A methionine on a helix of nucleoside 2-deoxyribosyltransferase marks the site studied here, with two acidic residues on the same helix and a short strand nearby. The binder is a nanobody. All structures and changes in binding described here are computed; none has been measured.

Target: MPIFYPPQKIQLSQNQKTIFLAGSIDMGNAIDWQQEIIDSFKENQSLYFLNPRRKDWDSSWEQTIENTHFNEQVIWELDALEMADLIVFYFAPTSQAPISLLELGLFARNKNVIVCCPTGYWRKGNVDIVCQRFGVQQVESLEELIKEIQNTFS

Starting nanobody: QVQLVESGGGLVQAGGSLRLSCAVSGRTFSTLTMGWFRQAPGKEREFVAGINGTGIVTYVADSAKGRFTISRDNAKNSVYLQMDSLKPEDTALYYCAARPGTNLKQFANVNAYYYWGQGTQVTVSS

The predicted pose of the binder on its target:
Amino acid sequence: MPIFYPPQKIQLSQNQKTIFLAGSIDMGNAIDWQQEIIDSFKENQSLYFLNPRRKDWDSSWEQTIENTHFNEQVIWELDALEMADLIVFYFAPTSQAPISLLELGLFARNKNVIVCCPTGYWRKGNVDIVCQRFGVQQVESLEELIKEIQNTFS
Amino acid sequence: QVQLVESGGGLVQAGGSLRLSCAVSGRTFSTLTMGWFRQAPGKEREFVAGINGTGIVTYVADSAKGRFTISRDNAKNSVYLQMDSLKPEDTALYYCAARPGTNLKQFANVNAYYYWGQGTQVTVSS
């Protein structure tokens, strides 16, 4: 099953559906919820994952437009979000995930989006109100998120 | 406005390879989504491959998967179609097409492309 990580080229064909895995990416302190989703679909040859969580991320990169590695990552993420057939957001209760909040704001109105924002996330109120306003589907657990992904592509 | 000029077509044996080029002028090339389409005699124009402005995302028709590769060189304002393992069924007039914008779901939609070249003939003999 193909998984694309930045900065890899995203090479697709017509019968392939893509899922962007947006959300919490806390180093060492968060479960790898992206991998849990990917593993749940390992037998599905038509689903491709766009996973921004790369193993070789260097936290010493200055996060500015002038840093070529950071810039490349951000551009990759924006192109992948735009291409995705489904964007799923997971907001881990122990995370802040400020870039995921920005991405939700950019894509909630124009893309097929499912949001999982469990109780305890520090900005759940904002996420819930935004999702309600724009008709974004919400689930409360990773298990429910996986089920709704299955429903989307069945 | 945007002008597109295809080149690289010709006659090739089945199993052979050909590289099409499309030179683009008249607008910032890196902001354009590019596509290759083809039309065989008596058939509708069909999508072959597309590439977004940055070149990060490509999308190919199932008939071209594994055989054709789209690429771009933003410094040269050019998009390319590398065609390998050619078959007689690939014989067609090949068109380069362009559109502005970020809606990448429209790669294969012929009606989403605003600018078109005149086409270059590819003929594959058995």
């Amino acid at each position: 099953m193909p998984i694309f990580y930045p900065p890899q080229k995203i090479q697709l064909s017509q019968n392939q559906k893509t899922i962007f895995l947006a959300g919490s990416i806390d180093m060492g302190n968060a479960i790898d919820w992206q991998q849990e989703i990917i593993d749940s679909f390992k037998e599905n040859q038509s689903l491709y994952f766009l996973n921004p969580r790369r193993k070789d991320w260097d936290s010493s990169w200055e996060q500015t437009i002038e840093n070529t590695h950071f810039n490349e990552q951000v551009i990759w993420e924006l192109d992948a979000l735009e291409m995705a057939d489904l964007i799923v957001f997971y907001f881990a209760p122990t995370s802040q995930a400020p870039i995921s909040l920005l991405e939700l704001g950019l894509f909630a109105r124009n893309k097929n989006v499912i949001v999982c924002c469990p109780t305890g996330y520090w900005r759940k109120g904002n996420v819930d109100i935004v999702c309600q306003r724009f008709g974004v589907q919400q689930v409360e657990s990773l298990e429910e998120l996986i089920k709704e992904i299955q429903n989307t592509f069945s | 406005q945007v002008q597109l000029v295809e080149s690289g077509g010709g006659l090739v044996q089945a199993g052979g390879s050909l590289r099409l080029s499309c030179a683009v002028s008249g607008r910032t090339f890196s902001t354009l989504t590019m596509g290759w389409f083809r039309q065989a005699p008596g058939k509708e124009r069909e999508f072959v491959a597309g590439i977004n402005g940055t070149g990060i995302v490509t999308y190919v028709a199932d008939s071209a998967k594994g055989r054709f590769t789209i690429s771009r060189d933003n410094a040269k304002n050019s998009v390319y179609l590398q065609m390998d393992s050619l078959k007689p069924e690939d014989t067609a007039l090949y068109y380069c097409a362009a559109r502005p914008g970020t809606n990448l779901k429209q790669f294969a939609n012929v009606n989403a492309y605003y600018y078109w070249g005149q086409g270059t003939q590819v003929t594959v003999s058995s």

Numbering runs sequentially along each chain, without an antibody scheme. In the starting model, the nanobody's CDR2 and adjoining framework run alongside target residues I10 to Q14, while CDR2 and CDR3 both meet the helix carrying that methionine, M83. Every replacement is in the nanobody, and each mutant is built on and compared with the template, the best design so far.

Problem: In CDR2, T58 makes backbone hydrogen bonds with target I10 and L12. What does T58S do?

Solution: It brings a large predicted loss, and no reliable complex emerges. Backbone contacts alone do not explain this, since serine has the same backbone atoms. Threonine's extra methyl group may help the segment hold a strand shape.

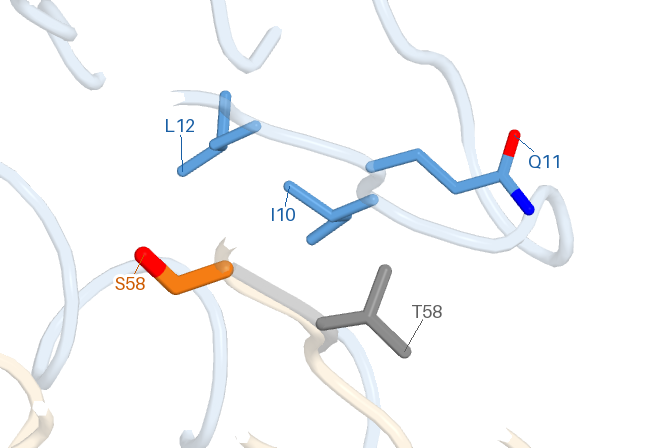
T58S laid onto the template's pose near target I10, Q11 and L12, with the old side chain gray, the new one orange and target residues blue. Throughout, dashed lines are the polar contacts of just the one model drawn; some don't hold up in repeat predictions, and the text doesn't count them.

Problem: N52 hydrogen-bonds to target D79. I56 pairs with the backbone of target I10 and lies against I10, I75 and W76, while CDR3's F107 touches target M83. How do N52T, I56F and F107Y fare together?

Solution: This mutant is expected to be a much weaker binder, and its placement is uncertain. The larger ring at 56 might crowd its hydrophobic neighbours, but any of the three could be responsible.

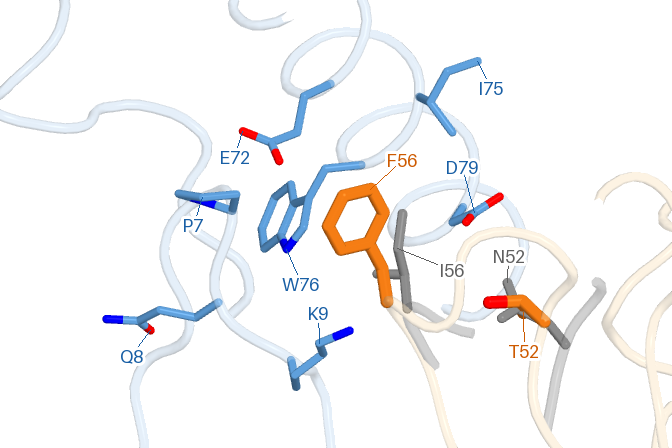
I56F and N52T, with target I75, W76 and D79.

Problem: P100 in CDR3 has no lasting contact with the target. What follows from P100T?

Solution: The result is a predicted loss. Threonine makes no steady contact either, so the interface offers no explanation. Proline's ring may help shape the loop.

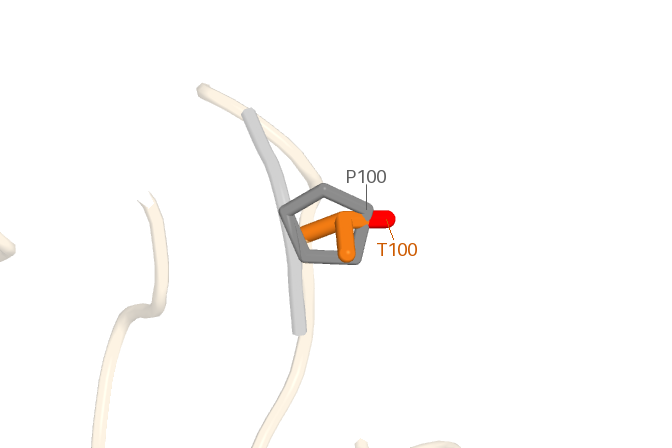
P100T, with no target residue near enough to draw.

Problem: In CDR2, T54 rests on target I75 and hydrogen-bonds to D79. In CDR3, T102 and N103 only graze target E82. What do T54S, T102P and N103D do?

Solution: Predicted binding is essentially unchanged, and the template stays. S54 keeps the hydrogen bond but leaves I75, P102 settles against E82, and D103 brings a negative charge near that same acid. These effects may cancel.

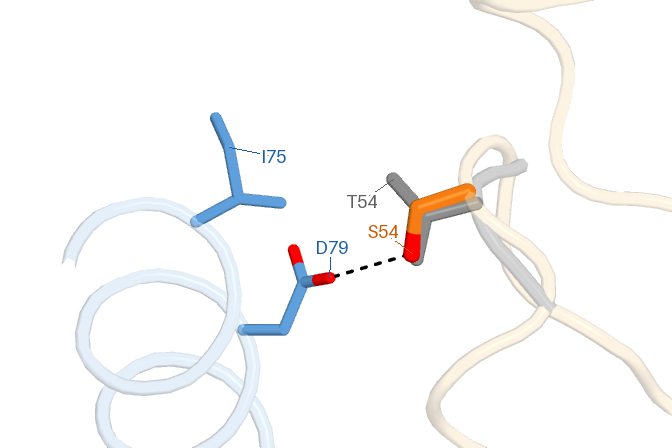
T54S, with target I75 and D79.

Problem: T58 pairs with the backbone of target I10 and L12. How does T58N compare?

Solution: A large loss is predicted, with no dependable binding arrangement. Asparagine, like serine, is less inclined than threonine to form a strand, which may contribute.

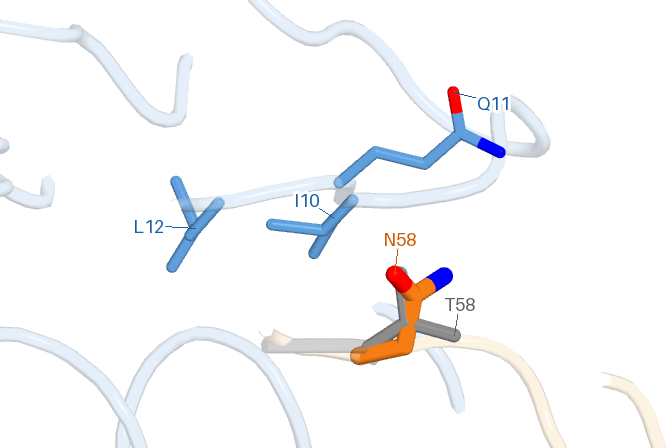
T58N laid onto the template's pose, with target I10, Q11 and L12.

Problem: N52 in CDR2 hydrogen-bonds to target D79. What is the effect of N52S?

Solution: The mutant is expected to be a stronger binder and becomes the template. S52 only brushes D79, and D62 loses a hydrogen bond to the backbone of target Q14. However, T102 now hydrogen-bonds to target E82, and L104 reaches D79. The smaller side chain may let CDR3 settle against the helix.

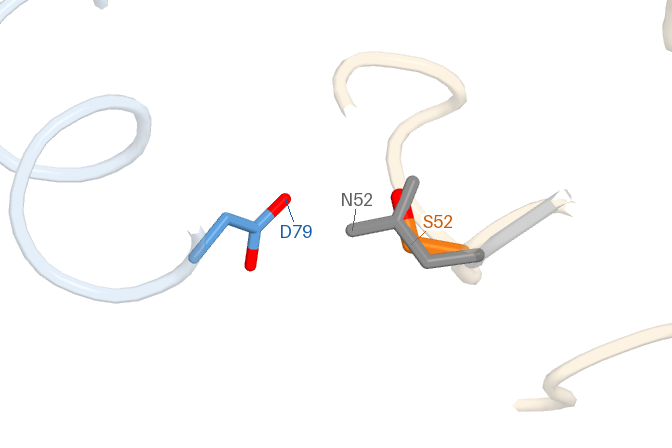
N52S, with target D79.

Problem: S52 lightly touches target D79, as N103 does target E82. What comes of S52T with N103D?

Solution: The pair gives a predicted loss. Both new residues touch just as lightly, and D62 regains its bond to target Q14, but T102 loses E82 and Y59 loses target M83. Extra bulk at 52 may undo the closer fit, though the aspartate could also contribute.

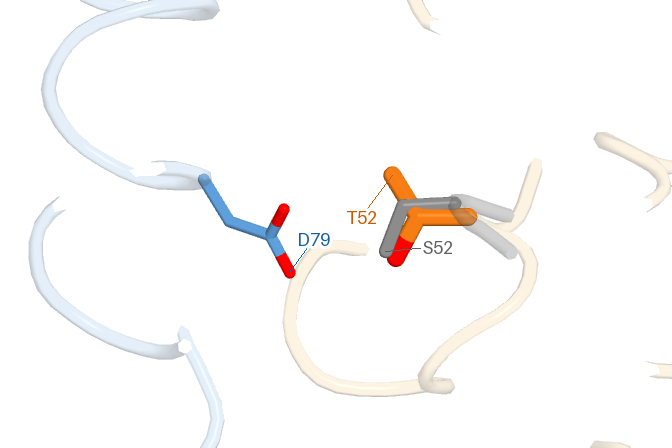
S52T, with target D79.

Problem: CDR2's Y59 spans target L12, S13, Q14 and M83, and CDR3's L104 lies on target D79, E82 and M83. What happens with Y59N and L104M?

Solution: Much weaker binding is expected, and the model finds no convincing pose. Asparagine probably cannot cover the surface that the tyrosine ring does, although methionine's share of the loss is unknown.

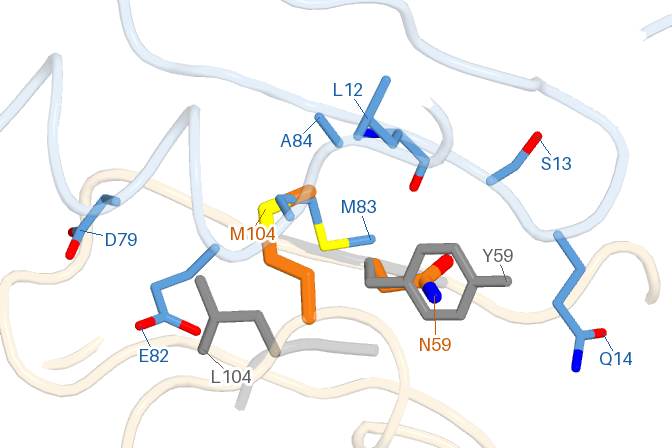
Y59N and L104M laid onto the template's pose, with target L12 to Q14, D79, E82 and M83.

Problem: V57 sits among target I10, D79 and M83, next to the backbone-paired T58. In CDR3, K105 touches target M83 and forms a salt bridge with D85. How do V57W, T58F and K105N fare?

Solution: They produce a large predicted loss and no trustworthy complex. Tryptophan may be too big for the space between strand and helix, and asparagine cannot form a salt bridge, but the causes cannot be separated.

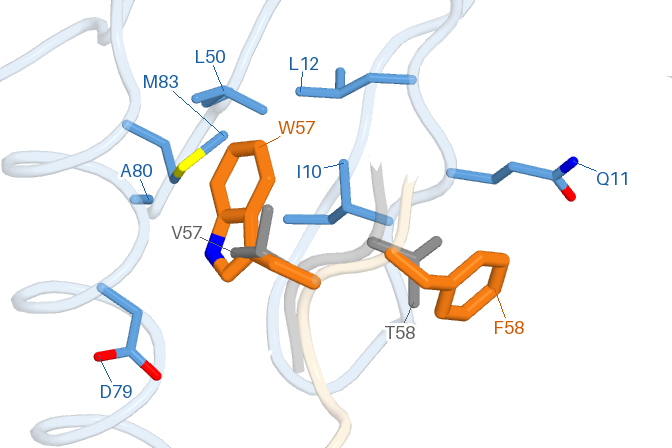
V57W and T58F, with target I10, Q11, L12, D79 and M83.

Problem: T54 contacts target I75 and hydrogen-bonds to D79, while N103 skims target E82. What do T54S and N103D do on the present template?

Solution: They yield a predicted gain, and both are carried forward. S54 keeps the bond to D79. D103 forms a salt bridge with target K111, which may outweigh its closeness to the acidic E82. The earlier mutant with this pair also had N52 and P102, so context seems to matter.

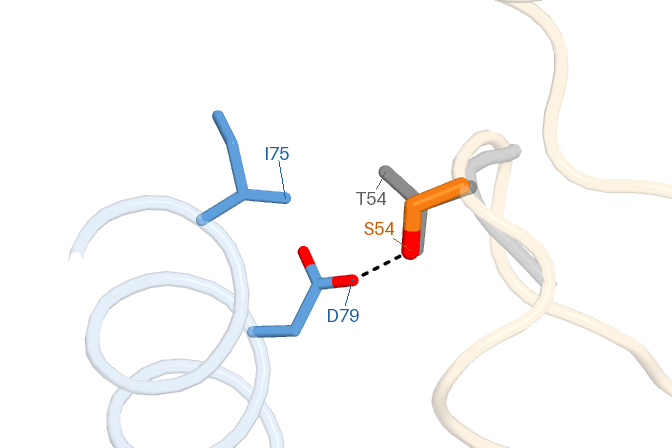
T54S, with target I75 and D79.

Problem: L104 covers target D79, E82 and M83. What does L104V change?

Solution: This single replacement is expected to make a far weaker binder. Valine reaches only M83. Elsewhere, S52 loses the hydrogen bond it makes to D79 in this template, and Y59 loses M83. Leucine's reach probably helps seat the nanobody on the helix.

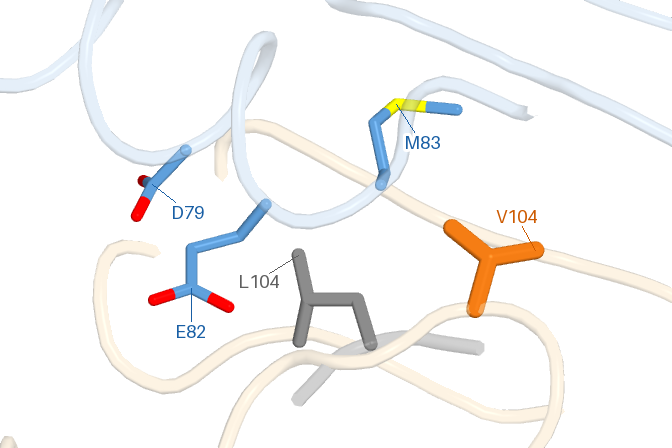
L104V, with target D79, E82 and M83.

Problem: V57 nestles against target I10, D79 and M83, and K105 contacts target M83 and D85. What results from V57T with K105N?

Solution: The predicted loss is large, and the binding position is unresolved. Threonine resembles valine in shape but puts a hydroxyl in a partly hydrophobic spot, while asparagine removes a positive charge. Either could be costly.

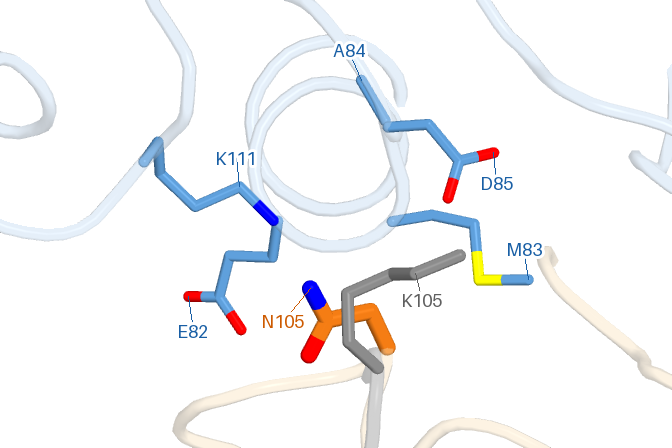
K105N, with target E82 to D85 and K111.

Problem: In CDR3, R99 has no steady target contact, T102 hydrogen-bonds to target E82, and K105 meets target M83 and D85. What do R99S, T102R and K105R do?

Solution: Stronger binding is expected, and all three enter the template. S99 makes no steady contact, and R102 hardly reaches E82. R105 lies along target M83, A84 and K111, pairs backbone to backbone with E82, and hydrogen-bonds to the backbone of N110. These contacts plausibly outweigh the lost D85 salt bridge and the like charge of K111, though arginine's contribution is not isolated.

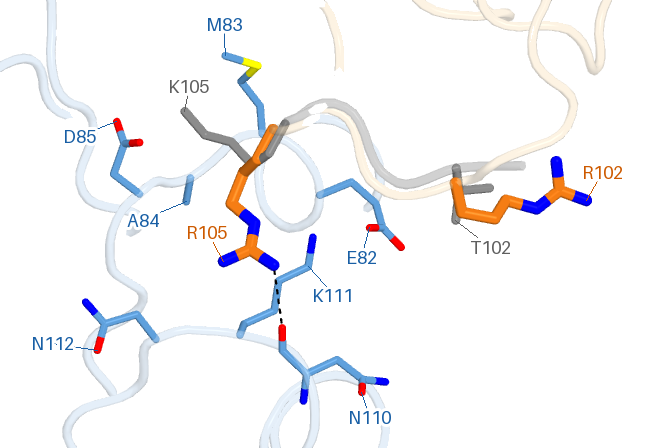
K105R and T102R, with target E82 to D85 and N110 to N112.

Problem: T58 pairs with the target strand, Y59 covers target L12 to Q14 and M83, and CDR3's A108 grazes target Q14. How do T58I, Y59E and A108V fare?

Solution: A large predicted loss follows. I58 keeps the backbone bonds and touches target Q11, but E59 retains only L12, and V108 has no steady contact. Despite a few new contacts elsewhere, V60 loses its backbone bond to L12, and S52 and V57 lose target D79. Removing the tyrosine ring is a plausible cause, though unproven.

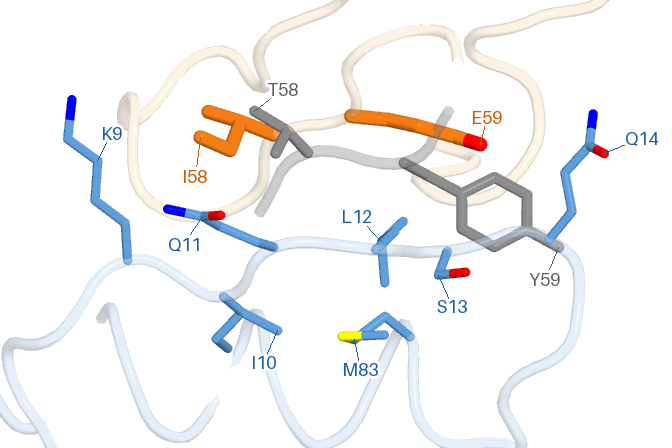
Y59E and T58I, with target I10 to Q14 and M83.

Problem: T58 bonds to the backbone of target I10 and L12, and R105 engages target E82 to A84, N110 and K111. What do T58E and R105E do?

Solution: The mutant is expected to be a much weaker binder. E58 keeps the backbone bonds, so threonine is not essential for them, and adds a salt bridge with target K9 and a hydrogen bond to Q11. E105 pairs with K111 but approaches the acidic target D85 and lacks arginine's other contacts. D103 loses K111, and L104 loses a backbone bond to E82. The new salt bridges apparently cannot make up for the disturbed fit.

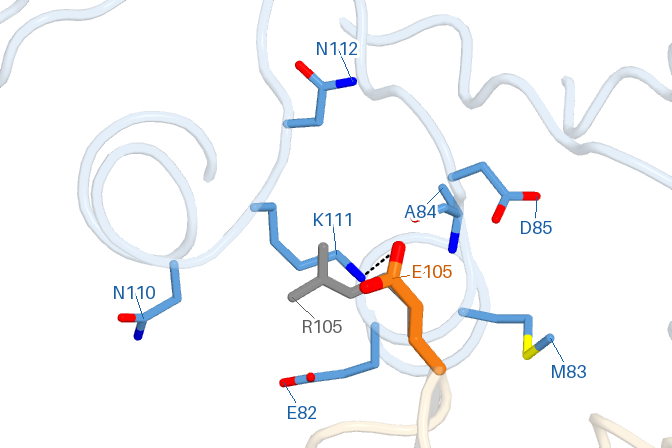
R105E, with target E82 to D85 and N110 to N112.

Problem: S54 hydrogen-bonds to target D79, Y59 spans target L12 to Q14 and M83, and R105 reaches from the helix to target N110 and K111. What follows from S54R, Y59N and R105V?

Solution: Predicted binding shows a large loss, with no credible pose. Arginine may crowd position 54, while the shorter residues at 59 and 105 probably cover less of the target. None can be singled out.

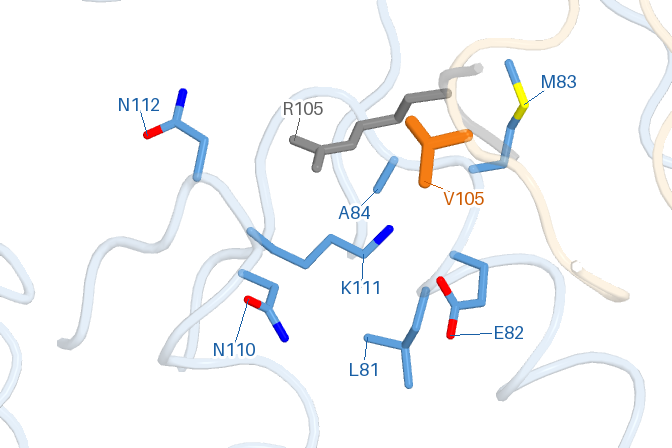
R105V laid onto the template's pose, with target E82, M83, A84, N110 and K111.

The best design carries N52S, T54S, R99S, T102R, N103D and K105R. It is expected to be a far stronger binder than the starting nanobody, and its interface is modelled with confidence.

Final nanobody: QVQLVESGGGLVQAGGSLRLSCAVSGRTFSTLTMGWFRQAPGKEREFVAGISGSGIVTYVADSAKGRFTISRDNAKNSVYLQMDSLKPEDTALYYCAASPGRDLRQFANVNAYYYWGQGTQVTVSS

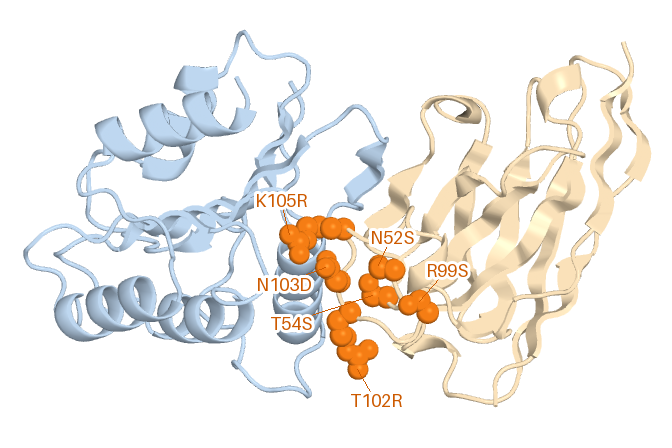
The final complex, with the target pale blue, the nanobody pale orange and side chains that differ from the start as orange spheres.

Along this target's strand, the predictions favor backbone pairing from nanobody I56, T58 and V60, with threonine at 58 even though its contacts are through the backbone. Around target M83, they favor hydrophobic cover from V57, Y59, L104 and F107, with the clearest evidence for leucine at 104. Target D79 suits small hydrogen-bonding side chains, serines at 52 and 54. Near target N110 and K111, the favored combination is aspartate at 103 and arginine at 105.

The predictions argue against serine or asparagine at 58, shortening L104, and replacing P100 with threonine. Less certainly, since these came in combinations, they discourage bulky or polar residues at 57, losing the ring at 59, and short or acidic residues at 105. They also favor preserving the existing fit over adding salt bridges at its expense.